Swapping side chains on a minibinder for a secreted Bacteroidota protein

The binder covers a surface of the target, a secreted protein from Bacteroidota, where a helical stretch rich in tyrosine and leucine lies beside a strand and its flanking loops. The binder has 70 residues and meets this surface with two helices.

Target sequence: MKTILTTITFLFLSSLVFSQSCEEQIEYLEDNYYGSTYSSPLSTAISQVTFYEATIDYSTIYFAVVCFKSKYSYGCSEYLYQVGSNTKYNYSLNYLDSAGKAFWSYIEPYGDNSPCAPDLD

Starting binder: QSKKEMIKEMMEQTAGTKKMLAKFVKMLQKELKKASKEGQKEIEEMIKITMQIIEQLNDIFNMLLKLLNQ

Predicted structure:
């Protein structure tokens, strides 16, 4: 009885503590971790990508914040991918040839397991 | 020659150097697959050093972009 109640309480509290909007998650990374930014101002699709290494619950988790350009407005919109340990290096080696191709090759495959990634079909 | 034009030229040179070093790393990765066990250590060290230089050039590019947008 006590163990079951403690387990349910822990699961509930963990859910509340870690329930953040996508914008809040991005802001948390920007405020608390060093970001490595790869800017592509000449790309029609991607303004920049910023990579973070975050320690969460004694594990290193890798993130990419991708800022997509809009066809009809200036500025860009940020989306969050949880990526692999090699994603930053592969993107950094390829994005100057094409940021769009580098994104589709190395970041987009993580989209299905990234709740804050955009729906790109 | 304006200040902004000078910054853009420095950005172009920095991006060109990053691209050349990225090609060099890709070549080293191909050579790594062919190398003996002893040769692999040297190639891995060269890749590491080259990637550190690429990261420094990336920091410079980002600083120049900030200056351009002031």
């Amino acid at each position: 009885m006590k163990t079951i109640l403690t387990t349910i309480t822990f699961l509930f509290l963990s859910s509340l503590v870690f329930s953040q909007s996508c914008e809040e998650q991005i802001e948390y990374l920007e405020d608390n971790y060093y970001g490595s930014t790869y800017s592509s101002p000449l790309s029609t699709a991607i303004s920049q990508v910023t990579f973070y290494e975050a320690t969460i619950d004694y594990s290193t988790i890798y993130f990419a914040v991708v800022c997509f350009k809009s066809k009809y407005s200036y500025g860009c919109s940020e989306y969050l991918y949880q990526v692999g340990s090699n994603t930053k290096y592969n993107y950094s080696l390829n994005y100057l040839d094409s940021a769009g191709k580098a994104f589709w090759s190395y970041i987009e495959p993580y989209g299905d397991n990234s709740p804050c990634a955009p729906d790109l079909d | 020659q304006s200040k902004k034009e000078m910054i853009k030229e420095m950005m172009e040179q920095t991006a060109g150097t990053k691209k050349m070093l990225a090609k060099f790393v890709k070549m080293l990765q191909k050579e790594l697959k062919k190398a003996s066990k002893e040769g692999q250590k040297e190639i891995e060290e060269m890749i590491k050093i080259t990637m550190q230089i690429i990261e420094q050039l990336n920091d410079i590019f980002n600083m120049l972009l900030k200056l351009l947008n002031q």

All structures here are computed, and each outcome reflects how a predicted interface scores, with nothing measured. Each variant is made from, and compared with, the working design, the best binder so far.

1. What happens when binder helix 2 takes Asp59 to Asn, Phe61 to Asn and Asn62 to Leu? Prediction: The variant scores far below the starting design and cannot be placed reliably on the target. Phe61 originally rests against target Pro41, Asn62 hydrogen-bonds to target Ser39 and the Thr37 backbone, and Asp59 only grazes target Tyr34. Losing the ring or the Asn62 amide could explain the drop.

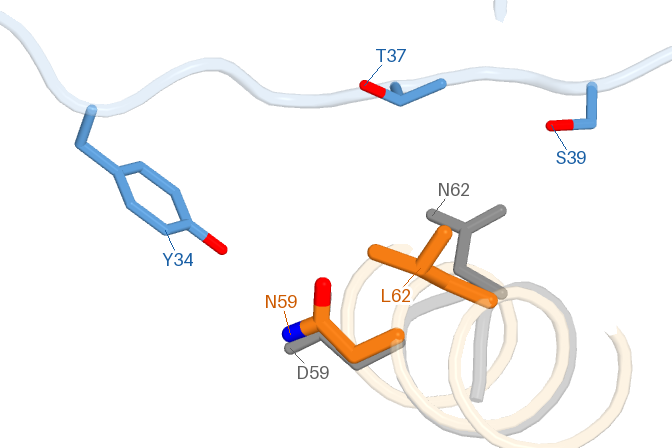
Asn62 to Leu and Asp59 to Asn are overlaid on the earlier pose, with old side chains gray, new ones orange, and target Tyr34, Thr37 and Ser39 blue. Here and below, any dashes link polar atoms that lie close in one sampled model; the text follows the consensus of the predictions, so the two can differ.

2. How do Lys19 to His, Val25 to Ala and Glu55 to Lys fare? Prediction: They are highly damaging in the model, leaving no dependable pose. In the working design, Lys19 forms a salt bridge with target Asp97, Val25 lies against target Leu93, and Glu55 hydrogen-bonds to target Tyr38. Any of these contacts may matter.

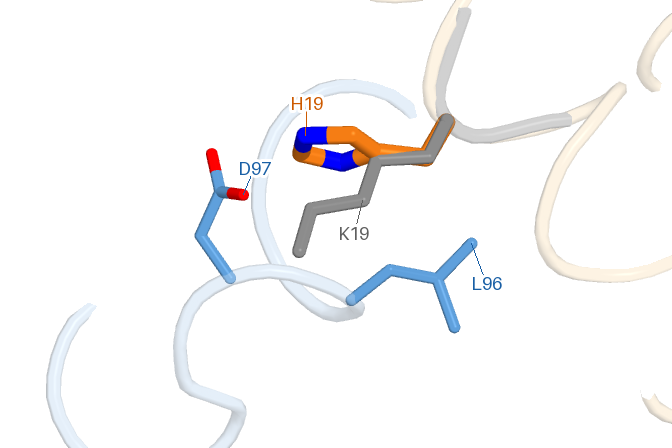
Lys19 to His is overlaid on the earlier pose beside target Leu96 and Asp97.

3. What does Glu55 to Arg do alone? Prediction: The modelled interaction gets much weaker, and the binder's placement becomes uncertain. Glutamate can accept a hydrogen bond from the hydroxyl of target Tyr38, a role that the longer, positive arginine probably cannot fill.

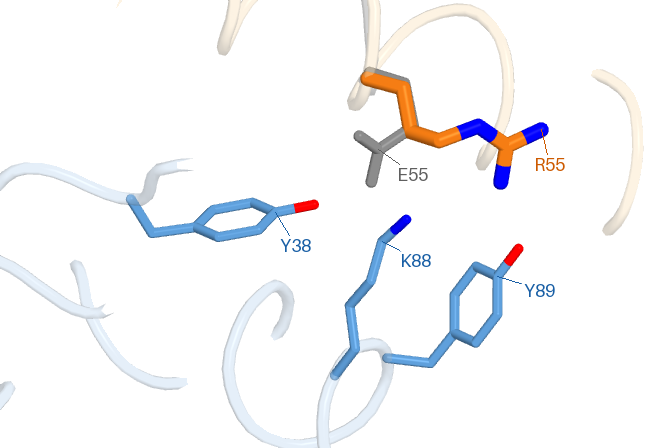
Glu55 to Arg is overlaid on the earlier pose near target Tyr38, Lys88 and Tyr89.

4. What follows from Gln29 to Asp in helix 1? Prediction: This variant is far superior by the score and becomes the working design. Gln29 only brushes target Leu93, whereas Asp29 sits against target Tyr89 and hydrogen-bonds to it. Binder Val25 also gains contact with that tyrosine, suggesting that the short carboxylate helps settle the ring against helix 1.

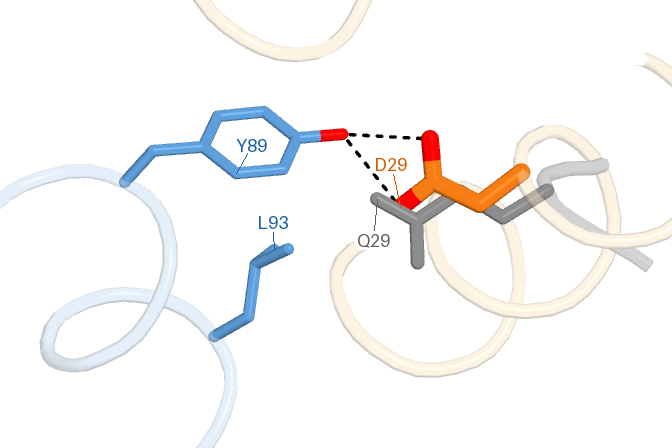
Gln29 to Asp is shown with target Tyr89 and Leu93.

5. How does the binder respond to Ala15 to Tyr, Lys18 to Tyr and Ile47 to Ser? Prediction: It scores far below the working design, with no trustworthy pose. Before the swaps, Ala15 skims target Leu96, Lys18 hydrogen-bonds to target Tyr95, and Ile47 leans on target Tyr89. The new rings may crowd the interface, or serine may leave a hydrophobic gap.

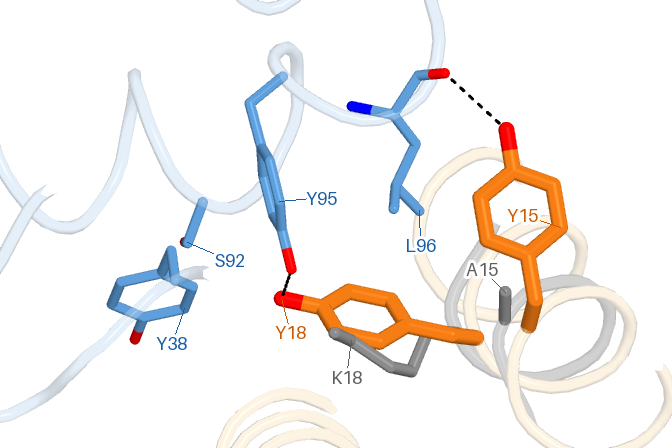
Lys18 to Tyr and Ala15 to Tyr appear with target Tyr38, Ser92, Tyr95 and Leu96.

6. What about Asn58 to Tyr, Phe61 to Trp and Leu65 to Tyr along helix 2? Prediction: The set is predicted to be very damaging, and no clear binding arrangement emerges. Asn58 normally lies against target Tyr38 and hydrogen-bonds to target Tyr95 and the Thr37 backbone, while Phe61 and Leu65 meet target Pro41. Bulkier side chains may not fit here.

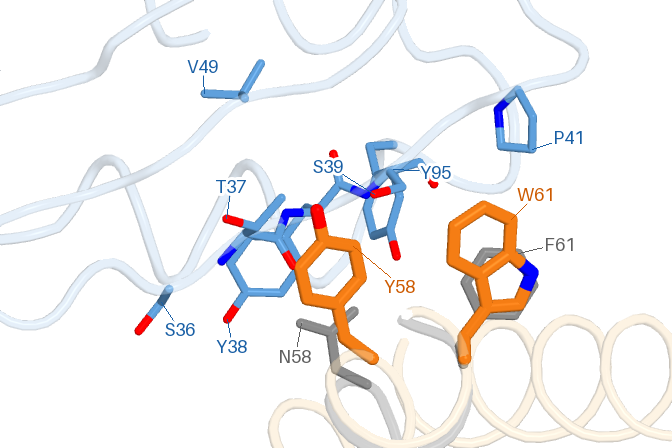
Asn58 to Tyr and Phe61 to Trp are overlaid on the earlier pose near target Thr37, Tyr38, Pro41 and Tyr95.

7. Where do Lys18 to Phe, Asp29 to Val and Met51 to Trp leave the design? Prediction: It is far inferior by the score. Phe18 and Trp51 both add contact with target Ser92, but the hydrogen bonds from position 18 to target Tyr95 and from 29 to target Tyr89 disappear. Binder Glu55 also trades its bond to target Tyr38 for a salt bridge with target Lys88. The added contacts apparently fail to make up for the losses.

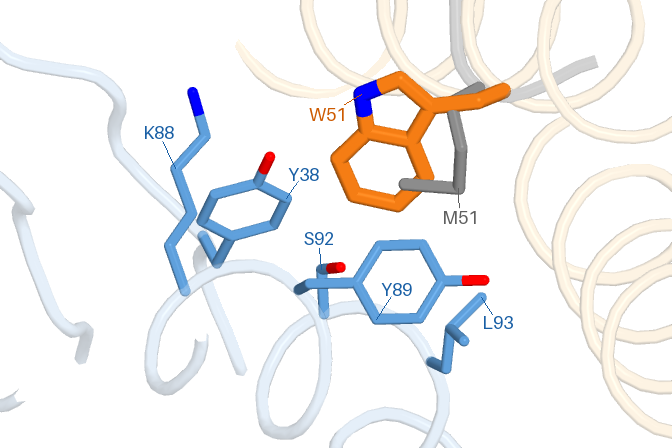
Met51 to Trp is shown among target Tyr38, Lys88, Tyr89, Ser92 and Leu93.

8. What is the effect of Ala22 to Met, Lys26 to Glu and Asn58 to Met? Prediction: The modelled interaction gets far weaker, and the pose is unresolved. Ala22 and Lys26 ordinarily touch target Leu93, with the lysine also bonding to target Asn94 and Asp97. Glutamate could repel that aspartate, Met22 may be too large, and Met58 lacks asparagine's hydrogen-bonding amide.

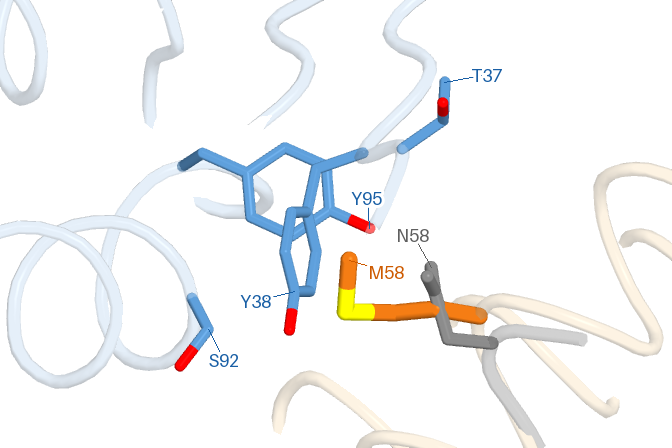
Asn58 to Met is overlaid on the earlier pose with target Thr37, Tyr38, Ser92 and Tyr95.

9. How does Met46 to Glu in helix 2 compare? Prediction: It scores about level with the working design and is not kept. Neither side chain makes lasting contact with the target, which probably explains why the new charge matters little.

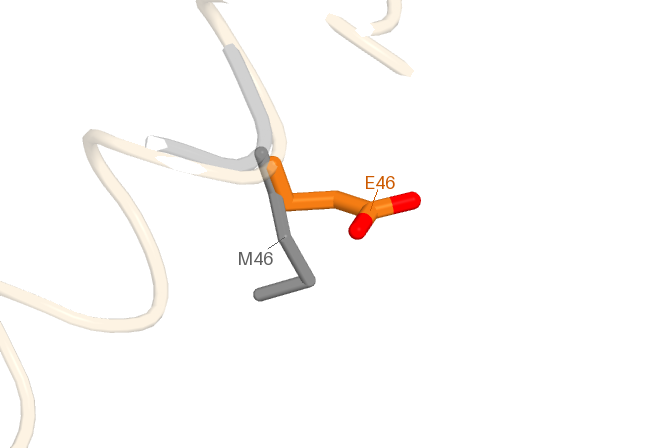
Met46 to Glu is shown with no target residue close enough to draw.

10. What comes of Ala22 to His, Asn62 to Leu and Leu65 to His? Prediction: The result is much inferior by the score and has no reliable placement. Polar rings replace the nonpolar side chains that meet target Leu93 and Pro41, and leucine cannot reproduce the side-chain bonds to target Thr37 and Ser39. Each change is a plausible cause.

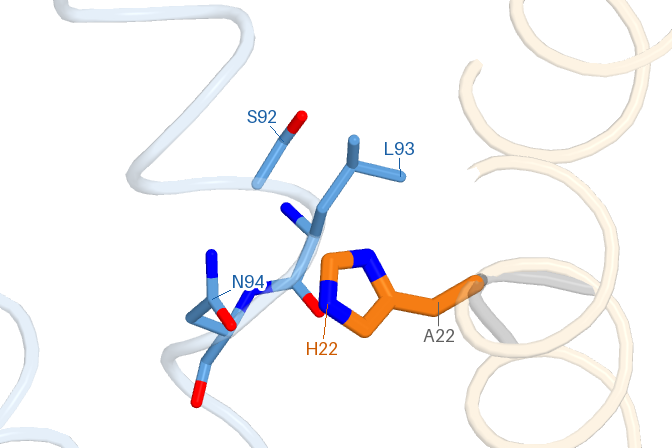
Ala22 to His is overlaid on the earlier pose beside target Ser92, Leu93 and Asn94.

11. How do Lys19 to Arg, Asp29 to His and Glu55 to Leu perform? Prediction: Together they score far below the working design. Arg19 gains bonds to target Asp97 and the Leu96 backbone, and His29 keeps a hydrogen bond to target Tyr89. However, Leu55 scarcely reaches target Tyr38, and binder Val25 loses contact with target Tyr89. These losses may outweigh the gains.

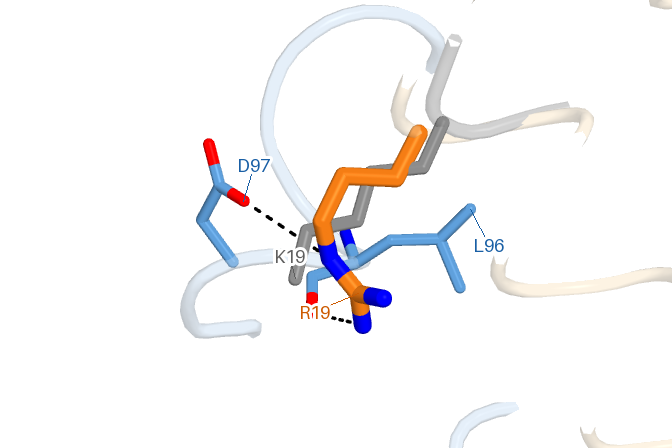
Lys19 to Arg appears with target Leu96 and Asp97.

12. What happens with Ala15 to Glu, Lys18 to Met and Lys33 to Ala in helix 1? Prediction: The modelled interaction gets stronger, and all three swaps join Asp29 in the working design. Glu15 now rests against target Leu96, which alanine only skims. Met18 stays on that leucine but gives up the hydrogen bond to target Tyr95, and position 33 has no stable contact either way. Better coverage of the leucine may be the reason, though no swap is tested alone.

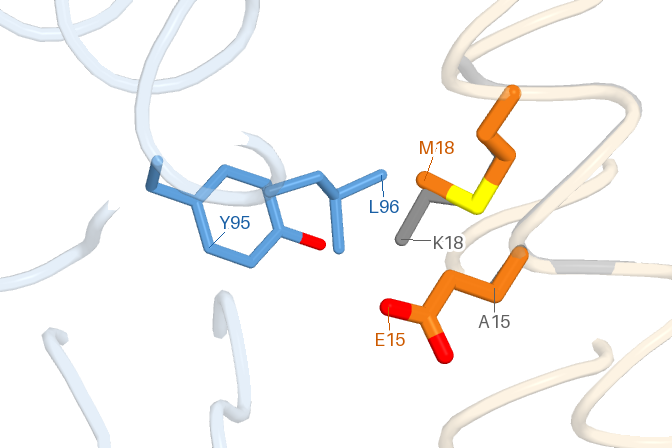
Lys18 to Met and Ala15 to Glu are shown with target Tyr95 and Leu96.

13. What do Phe24 to Tyr, Glu38 to Lys and Lys41 to Glu do? Prediction: They are predicted to be tolerated, with about the same score, and are not carried forward. These binder positions do not steadily engage the target before or after, so even charge reversals seem to matter little.

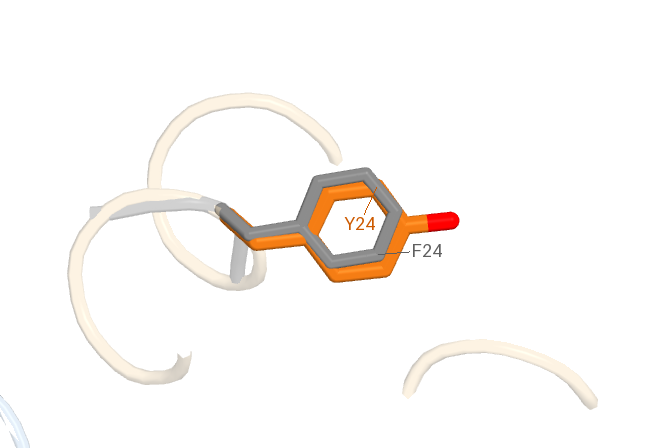
Phe24 to Tyr is shown with no target residue in drawing range.

14. How does helix 2 take Met51 to Ile, Asn58 to Tyr and Asn62 to Thr? Prediction: The variant is far inferior by the score, and its pose is uncertain. Met51 spans target Tyr89 and Leu93 in the working design, and both asparagines bond to the backbone of target Thr37. The branched replacements may lack the reach, while tyrosine may be too bulky.

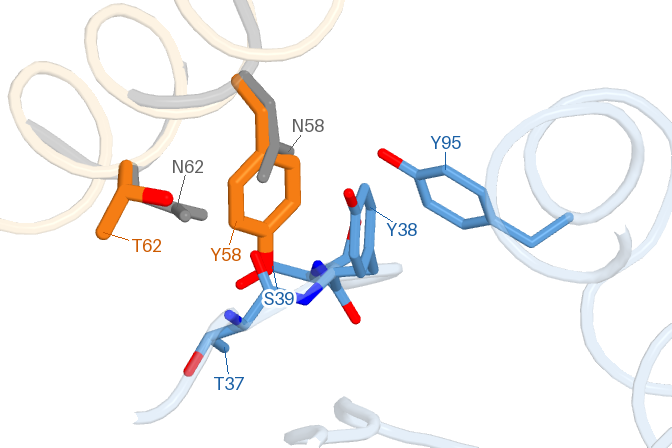
Asn58 to Tyr and Asn62 to Thr are overlaid on the earlier pose near target Thr37, Tyr38, Ser39 and Tyr95.

15. What results from Gln13 to Ser, Ile49 to Ala and Ile53 to Thr? Prediction: The modelled interaction is essentially unchanged, and the working design stays. No old or new side chain here keeps a contact with the target, so trimming them presumably spares the interface.

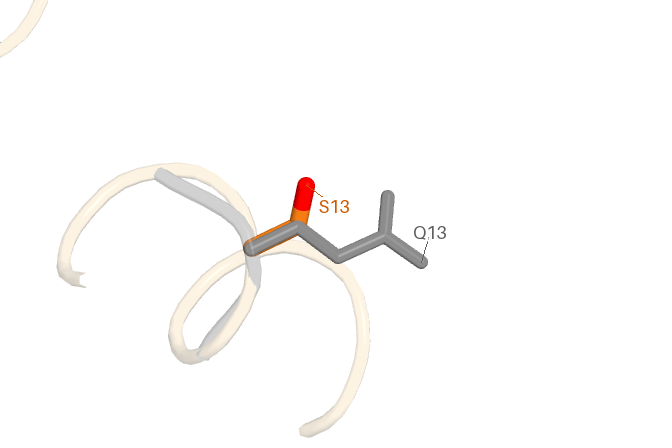
Gln13 to Ser appears with no target residue near enough to draw.

16. What does Met46 to Glu do in a binder that now carries Glu15, Met18 and Ala33? Prediction: The swap is again predicted to be tolerated, scoring about the same, and is not adopted. Position 46 still has no consistent partner on the target.

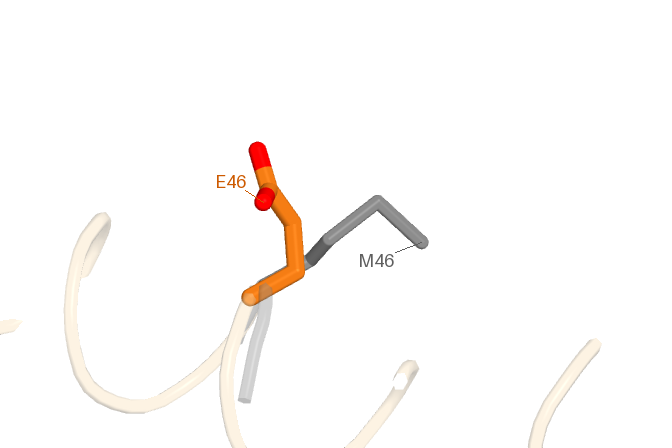
Met46 to Glu is drawn with no target residue nearby.

17. How do Val25 to Ile, Ile47 to Phe and Asn58 to Tyr fare? Prediction: They score far below the working design and yield no dependable pose. Val25 and Ile47 both adjoin target Tyr89, where extra bulk may not fit. Tyr58 also removes the amide that links target Thr37 and Tyr95. Every variant that replaces Asn58 does poorly, although each carries other swaps too.

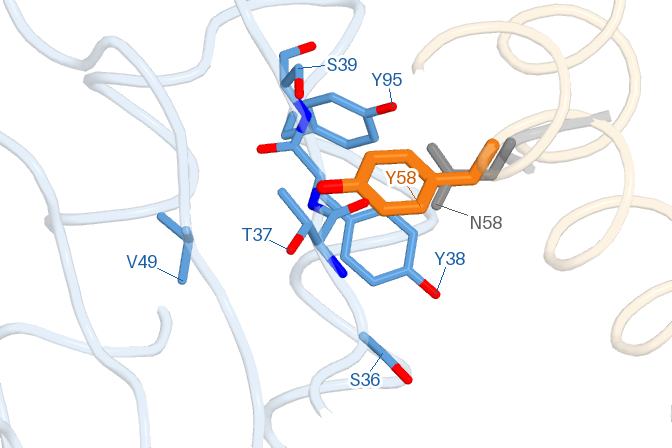
Asn58 to Tyr is overlaid on the earlier pose among target Thr37, Tyr38, Ser39 and Tyr95.

The best design overall is variant 12, which combines Ala15 to Glu, Lys18 to Met, Gln29 to Asp and Lys33 to Ala. It scores far above the start, and its interface is predicted with confidence.

Final binder: QSKKEMIKEMMEQTEGTMKMLAKFVKMLDKELAKASKEGQKEIEEMIKITMQIIEQLNDIFNMLLKLLNQ

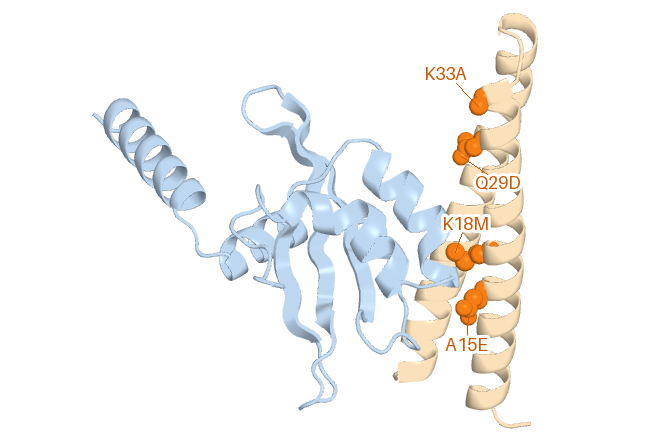
The final complex shows the target in pale blue and the binder in pale orange, with side chains that differ from the start as orange spheres.

On binder helix 1, the predictions favor a short hydrogen-bond acceptor facing target Tyr89, and Asp29 is the only swap predicted to be advantageous by itself. The favored design also covers target Leu96 with the long side chains of Glu15, Met18 and Lys19. It meets target Leu93 with the small, nonpolar Ala22 and Val25, and pairs the positive Lys26 with target Asp97.

On helix 2, they favor hydrophobic Ile47 and Met51 against target Tyr89, and Phe61 and Leu65 against target Pro41. Between these patches, the carboxylate of Glu55 and the amides of Asn58 and Asn62 hydrogen-bond to the target strand from Thr37 to Ser39. Apart from positions 29 and 55, these preferences rest on modelled contacts and grouped swaps.

The predictions argue against arginine at 55, against crowding the interface with several large rings, and against giving up the hydrogen bonds to the strand. The swaps tried at binder positions 13, 24, 38, 41, 46, 49 and 53, which lie off the interface, make little predicted difference.